The binder covers a surface of the Ferruginibacter ribonuclease P protein component made up of a β-sheet, the helices that flank it and a few connecting loops. Hydrophobic side chains lie there among many lysines and arginines.

Target sequence: MLISKTKYQLQKNDKLKSRKAIDSLFTKGKSFTNFPIRVTWAITENDIGLKAGFTASSKNFKKATDRNRIKRLMREAYRLQKNELQAQALEQNKSINVFFIFTGKEVPKYNLVFDKMSVVLKQIKKLCDEKLNT

The starting binder has 65 residues, with a short strand and two helices: QPEYHFSFDFEGFPGPFTAESMIEFFDKMVKILKENGDGEDLDEEFFKELKKDFEEELEEFLKEQ

In silico complex, binder last:
């Protein structure tokens, strides 16, 4: 399938405008941990939608294949459960940016990641509701 | 060869995904993580490896263009 290659285009002028807007509106973010997932998140008023990144601590996982498996587990759990947070971002015309870091010491089972991601996403949603309503 | 799946999800992002948007997202999230100062397991070595992992993912993204 060639779908992923055709999705990515370079749009220089749009990116320059977006970068300045992000810099001027980007507030101090927040972090919290719900072990084994650490979260960093921020809200801006540009680039409406939900963006997420995933990584694993190399301190605990020396094999790249283990780190990639953990990232994939978190991404899949996120994809299946992000819809409420994504809808909130769209309804409120906000950009929600989230970074998920796995800090556990063992490669987890998917069910653990799925359950923790559910809790973490609900926590982000609640915190974003409080921030946006103030 | 292991599957190097790009771990970032850009759904809901207006406009096309680009290497520049990936860099901007990564730089901003790292800056926020450092400024929140909760660094017990987030020492200099952690950020060095995080950047290395990101650079490898970025290189794979660019190869697929």
């Amino acid at each position: 399938m060639l779908i992923s290659k055709t999705k990515y285009q370079l749009q220089k002028n749009d990116k320059l405008k977006s970068r300045k807007a992000i810099d001027s509106l980007f507030t101090k973010g927040k972090s919290f941990t719900n072990f084994p997932i650490r979260v960093t998140w921020a809200i801006t008023e540009n680039d409406i939608g939900l963006k997420a990144g995933f990584t694993a601590s190399s301190k605990n996982f020396k094999k790249a294949t283990d780190r990639n498996r953990i990232k994939r587990l978190m991404r899949e759990a996120y994809r299946l459960q992000k819809n409420e947070l994504q809808a909130q971002a769209l309804e409120q015309n906000k950009s929600i940016n989230v970074f998920f870091i796995f800090t556990g010491k063992e490669v987890p089972k998917y069910n653990l990641v799925f359950d923790k991601m559910s809790v973490v996403l609900k926590q982000i949603k609640k915190l974003c509701d409080e921030k946006l309503n103030t | 060869q292991p599957e190097y799946h790009f771990s970032f999800d850009f759904e809901g992002f207006p406009g096309p995904f680009t290497a520049e948007s990936m860099i901007e997202f990564f730089d901003k999230m790292v800056k926020i993580l450092k400024e929140n100062g909760d660094g017990e397991d987030l020492d200099e070595e952690f950020f060095k490896e995080l950047k290395k992992d990101f650079e490898e993912e970025l290189e794979e993204f660019l190869k697929e263009q």

All structures and effects described here come from computational prediction, and none has been confirmed by experiment. Each mutant is compared with the parent sequence, meaning the best design up to that point.

## Mutant 1: K28L

The K28L mutant is predicted to leave the binder far better able to bind the target. In the binder's first helix, K28 forms a salt bridge with target D23. Leucine gives that up to pack against target L25 and A42, and binder F25 gains contact with target V98. Covering this nonpolar patch is probably worth more than an exposed ion pair. K28L enters the parent sequence.

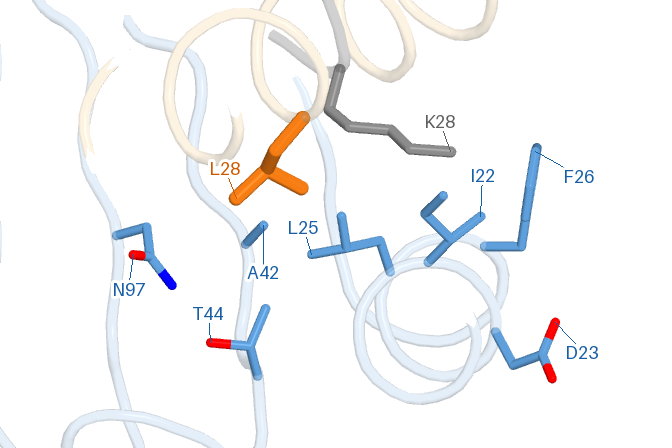
K28L, with the old side chain in gray, the new one in orange and target residues, including D23, L25 and A42, in blue. Each close-up shows one of several predicted models, with close polar atoms joined by dashes; only those that persist from model to model count as bonds in the text.

## Mutant 2: F13Y/L42I

Predicted binding after F13Y/L42I is weaker. Binder F13, in a loop, rests against target K51, whereas tyrosine only grazes target D47 to L50, Q86 and L90. Binder position 42 keeps its contact with target R38. The pose shifts, binder D41 loses its salt bridge to that arginine, and binder E24 comes near the like-charged target D47. Either swap could be responsible, and neither is kept.

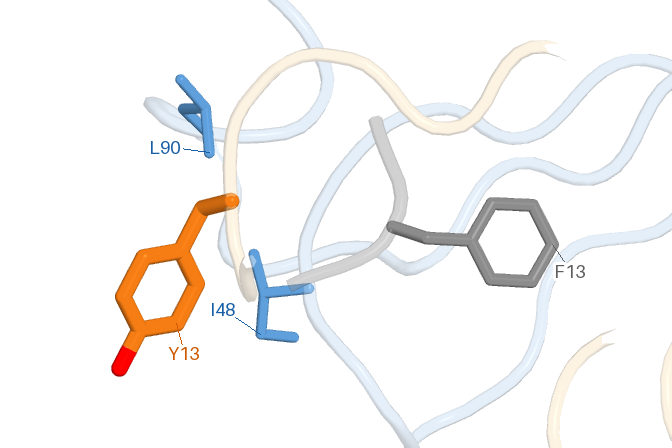
F13Y near target I48 and L90, with the old binder laid onto the new pose.

## Mutant 3: M29Q/L33I

M29Q/L33I greatly weakens predicted binding. In the parent sequence, these first-helix residues lie on the target's sheet, M29 against target T40, N97 and F99, and L33 against target I101. The mutant cannot be placed reliably. Glutamine's polarity or isoleucine's branching could disturb this packing, but the pair does not separate them. Both are dropped.

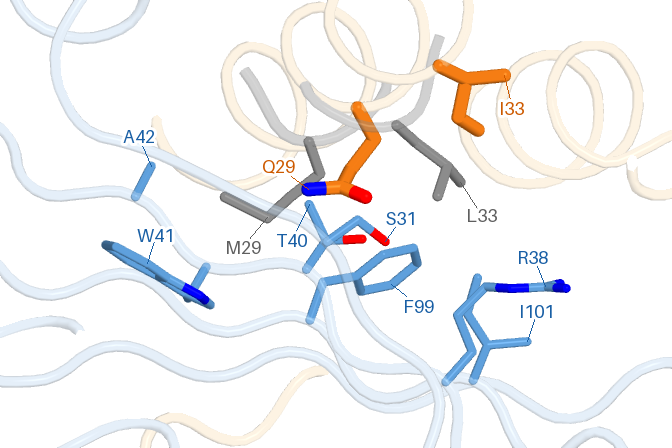
M29Q/L33I laid onto the earlier design's pose, near target T40, F99 and I101.

## Mutant 4: L62E

In the computational screen, L62E is predicted to leave binding about the same. Position 62, near the end of the binder's second helix, makes no lasting contact with the target as either residue, which probably explains why it tolerates a charge. The parent sequence keeps leucine.

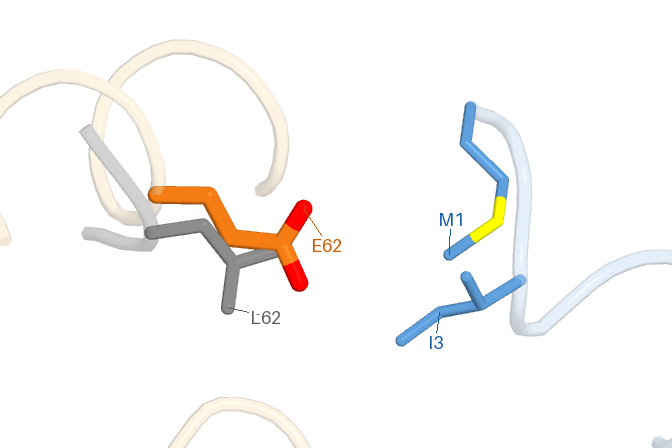
L62E with target M1 and I3, the old binder laid onto the new pose.

## Mutant 5: F25I

The F25I mutant is expected to be far less able to bind the target. From the binder's first helix, F25 lies across two target strands, touching K51, A52 and G53 on one and N97, V98 and F99 on the other. With isoleucine, no dependable pose emerges. Target G53 has no side chain, so it plausibly leaves a flat floor that suits a phenyl ring better than a short, branched group. F25 stays.

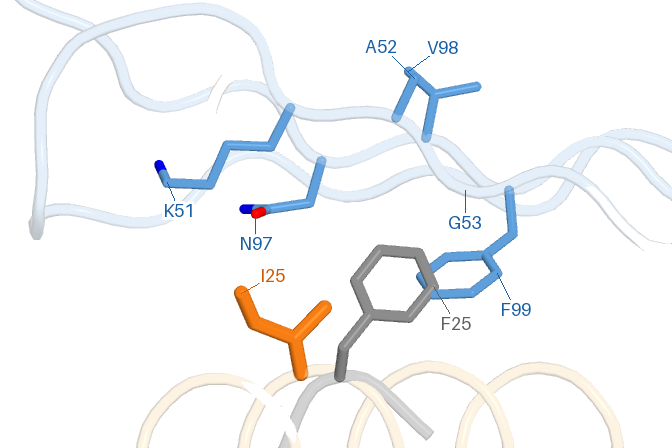
F25I beside target K51 to G53 and N97 to F99.

## Mutant 6: H5F/F8R

Modelled binding after H5F/F8R is much weaker. Both positions lie in the binder's N-terminal loop. H5 has no lasting target contact, while F5 packs on target F99 and forms a backbone hydrogen bond with target F54. Binder F8 brushes target F54, but R8 finds no stable partner. The pose moves, so the new contacts may reflect a less favorable placement, and arginine may be unwelcome on so basic a surface. Neither swap is tested alone or retained.

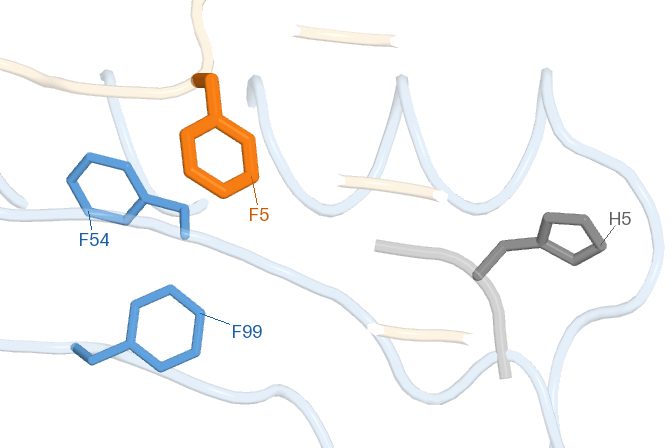
H5F with target F54 and F99, the old binder laid onto the new pose.

## Mutant 7: F8K/F10Y/F25W/L33K

F8K/F10Y/F25W/L33K sharply weakens computed binding. In the parent sequence, binder F8 and F10 lightly touch target F54 and A52, while binder F25 and L33 pack on the sheet. The mutant has no credible pose. Tryptophan may be too large for the site around target G53, and the lysines bring positive charge toward a basic target, but no single swap can be blamed. All are discarded.

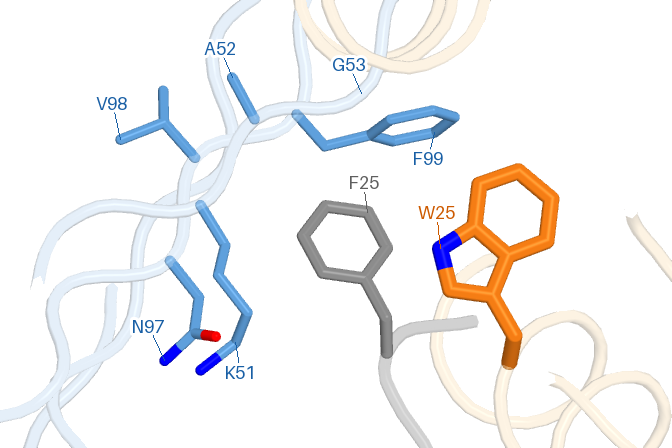
F25W laid onto the earlier design's pose, beside target K51 to G53 and N97 to F99.

## Mutant 8: F10T

The screen predicts that F10T weakens binding. F10, in the binder's strand, only skims target A52, and threonine makes no persistent contact. The pose shifts, bringing binder P14 against target I48. So small a lost contact hardly explains the result; the ring may instead support the binder's own fold. F10 is retained.

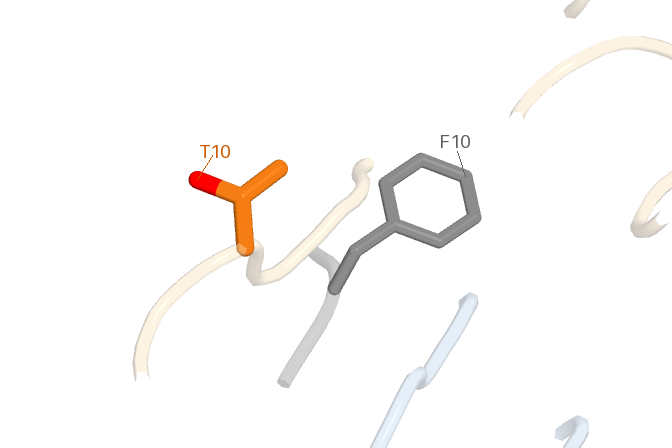
F10T with the old binder laid onto the new pose and no target residue close enough to draw.

## Mutant 9: F25L/N36L

The F25L/N36L mutant is predicted to be much less able to bind the target. It replaces the binder's ring over target G53 and an asparagine, at the end of the first helix, that grazes target G29, K30 and S31. Its placement is unreliable. N36L may contribute, but the results with isoleucine, tryptophan and leucine are all consistent with position 25 needing phenylalanine's size and shape. The parent sequence is unchanged.

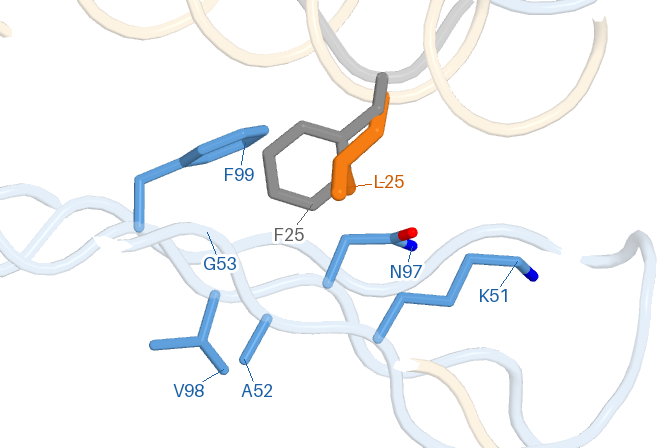
F25L beside target K51 to G53 and N97 to F99.

## Mutant 10: I23T/E64S

Predicted binding after I23T/E64S is stronger. Neither position, one in each binder helix, holds a contact with the target before or after. The pose shifts, but the contacts do not explain the gain, and neither swap can be credited alone. Both join the parent sequence.

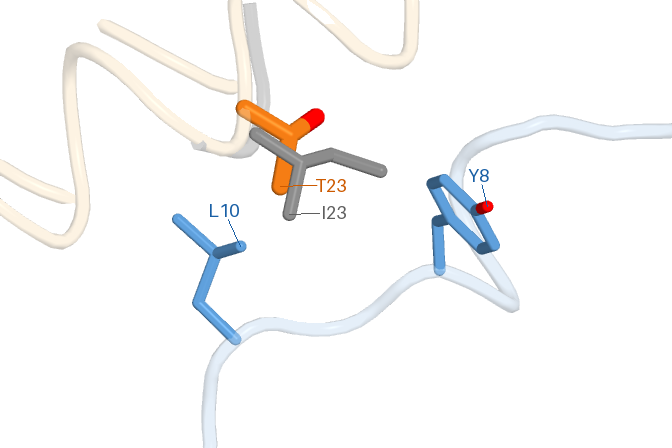
I23T with target Y8 and L10.

## Mutant 11: L50I

L50I greatly weakens modelled binding. L50, in the binder's second helix, packs against target T55 and F99, which isoleucine scarcely reaches. Also lost are binder D9's salt bridge to target K82, binder E11's backbone hydrogen bond to target L50, and binder D53's hydrogen bond to target T55. Moving the branch nearer the backbone apparently loosens packing that supports these neighboring contacts. The binder keeps its leucine.

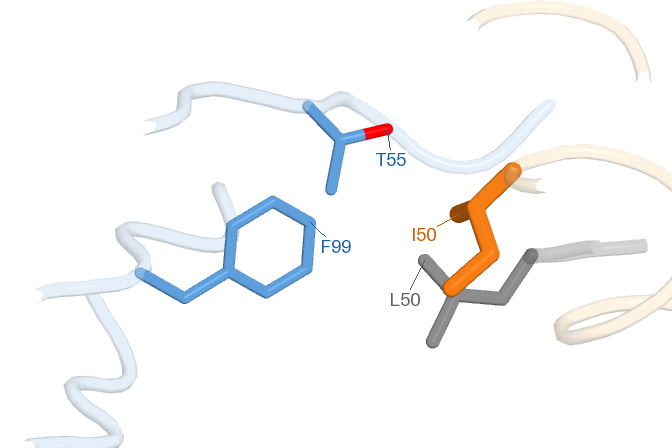
L50I against target T55 and F99.

## Mutant 12: E3K/F17L/G37A/D53S

In the screen, E3K/F17L/G37A/D53S is predicted to strengthen binding. In the binder's loops, K3 brushes target S58 and K59 where E3 had no lasting contact, position 17 remains without a partner, and position 37 goes from grazing target S31 to grazing target R38. In the second helix, D53S gives up a hydrogen bond to target T55 and a salt bridge to target K71.

The pose shifts. Binder S7 and D9 lose their backbone hydrogen bonds to target F54 and A52, but binder Y4 now packs on target K59, H5 hydrogen-bonds to target S58, and F6 packs on target S57. This closer engagement of the N-terminal loop may account for the gain, though no individual swap is isolated. All four are carried forward.

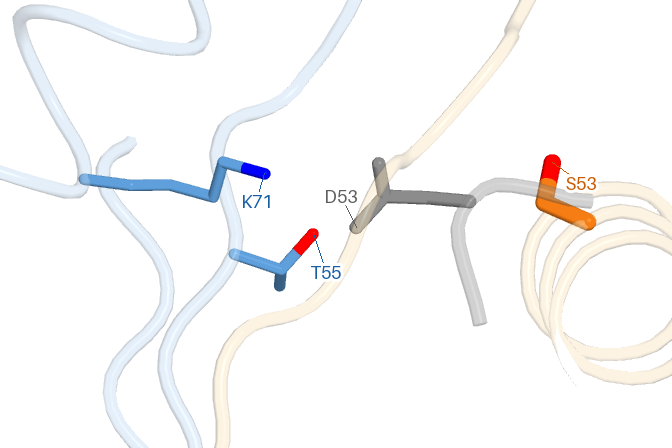
D53S beside target T55 and K71.

## Mutant 13: F8D

The F8D mutant is expected to leave the binder far less able to bind the target. In the current parent sequence, binder F8 packs on target T55 and F99. Aspartate instead forms salt bridges with target R72 and R75, the pose moves, and binder residues 4 to 6 lose their hold on target S57 to K59. Complementary charge seems a poor substitute for the ring. The earlier mutants carrying arginine or lysine here also fit a preference for a nonpolar side chain, though they include other swaps. F8 stays.

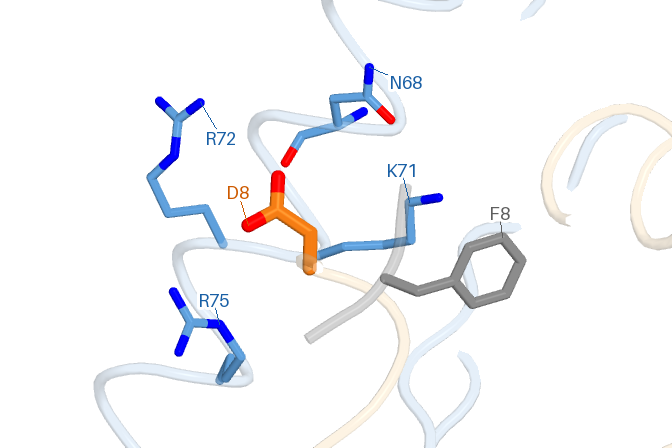
F8D near target N68, K71, R72 and R75, with the old binder laid onto the new pose.

## Mutant 14: M29H

Computed binding after M29H is weaker. Histidine keeps methionine's contacts with target T40, N97 and F99 and adds target W41 and V98. Target N97 gains contact with binder L28 but loses binder F25. Despite its wider reach, the rigid, polar ring probably fits the sheet less well than a flexible, nonpolar chain. The swap is not kept.

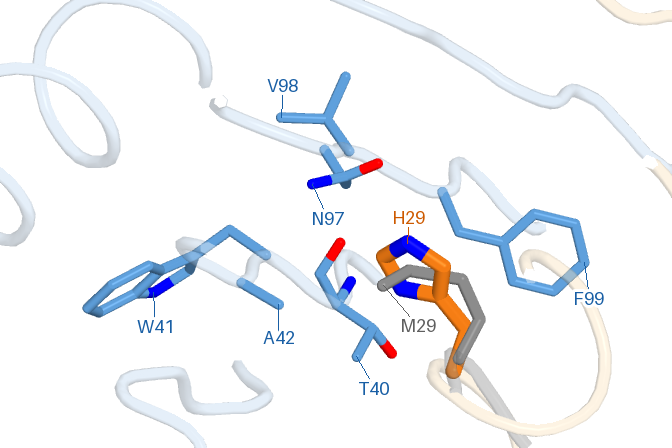
M29H beside target T40 to A42 and N97 to F99.

## Mutant 15: Y4V

Y4V weakens predicted binding. Binder Y4 packs against target K59, whereas valine offers only a backbone hydrogen bond to target S58. An aromatic ring can lie along a lysine's long side chain, and valine is probably too short to do so. Y4 remains.

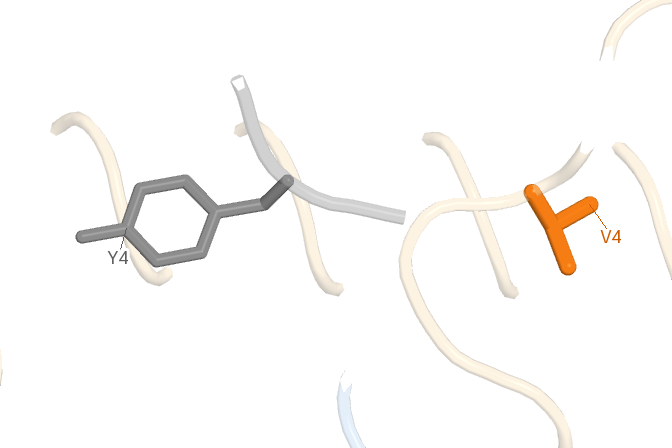
Y4V with the old binder laid onto the new pose and no target residue near enough to draw.

## Mutant 16: M29Q

The screen predicts that M29Q weakens binding severely. Glutamine holds none of methionine's contacts with target T40, N97 and F99. The pose shifts, binder L33 and D38 lose target R38, and binder D9 loses its salt bridge to target R75. Since glutamine is close to methionine in length, polarity is the likely problem, as with histidine. This swap alone could account for the M29Q/L33I result, leaving L33I unresolved. M29 is kept.

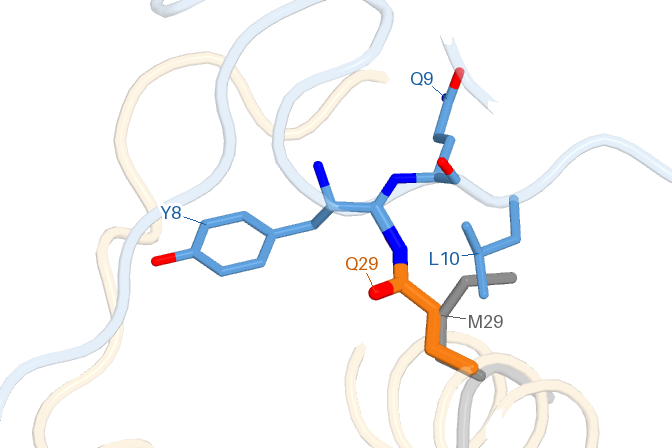
M29Q with target Y8, Q9 and L10, the old binder laid onto the new pose.

## Mutant 17: L28I/E35K

The L28I/E35K mutant is predicted to be better able to bind the target. Binder L28 packs on target A42 in the parent sequence, while I28 packs on target L25 and F26. Position 35, further along the same helix, has no lasting contact either way. Binder K31 gains a salt bridge to target D23, and binder F25 and D9 gain packing on target V98 and R75, respectively. A better fit at position 28 is plausible, but E35K may share the credit. Both swaps are adopted.

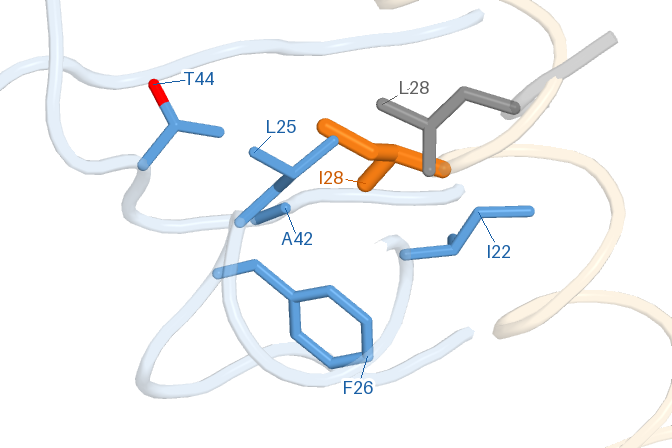
L28I among target I22, L25, F26, A42 and T44.

## What the target favors

The best design overall is mutant 17, which differs from the start by E3K/F17L/I23T/K28I/E35K/G37A/D53S/E64S. Its interface is modelled with confidence, and it is predicted to bind far better than the starting binder.

Final sequence: QPKYHFSFDFEGFPGPLTAESMTEFFDIMVKILKKNADGEDLDEEFFKELKKSFEEELEEFLKSQ

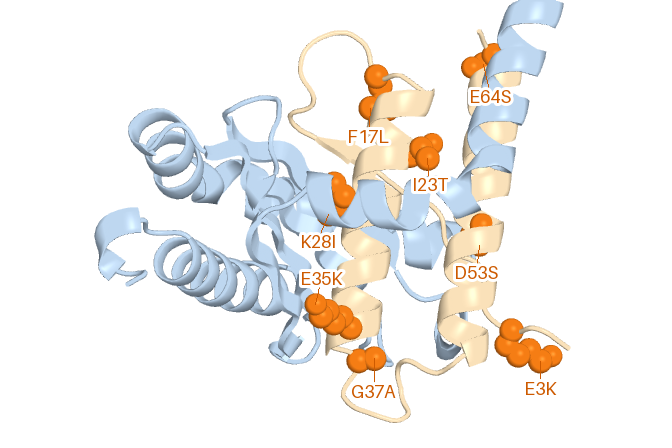
The final complex, with the target in pale blue, the binder in pale orange and side chains that differ from the start as orange spheres.

The predictions favor nonpolar packing on the target's sheet, centered on target G53 and F99. On the binder, that means phenylalanine at 25, methionine at 29, phenylalanine at 8 and leucine rather than isoleucine at 50. Binder position 28 favors leucine or isoleucine toward the patch around target L25. Tyrosine at binder position 4 suits target K59, and phenylalanine is preferred to threonine at 10, although it hardly touches the target.

Polar contacts surround this core in the final model. Binder D9 and E11 pair their backbones with target F54 and A52, and their acidic side chains meet target K71, R75 and R79. Binder D38 pairs with target R38, and binder K31 with target D23. None of these binder residues is swapped, so their individual worth is untested.

The predictions argue against polar side chains at binder position 29, a different shape at 25, and charge at 8 or 28, even where that charge makes a salt bridge.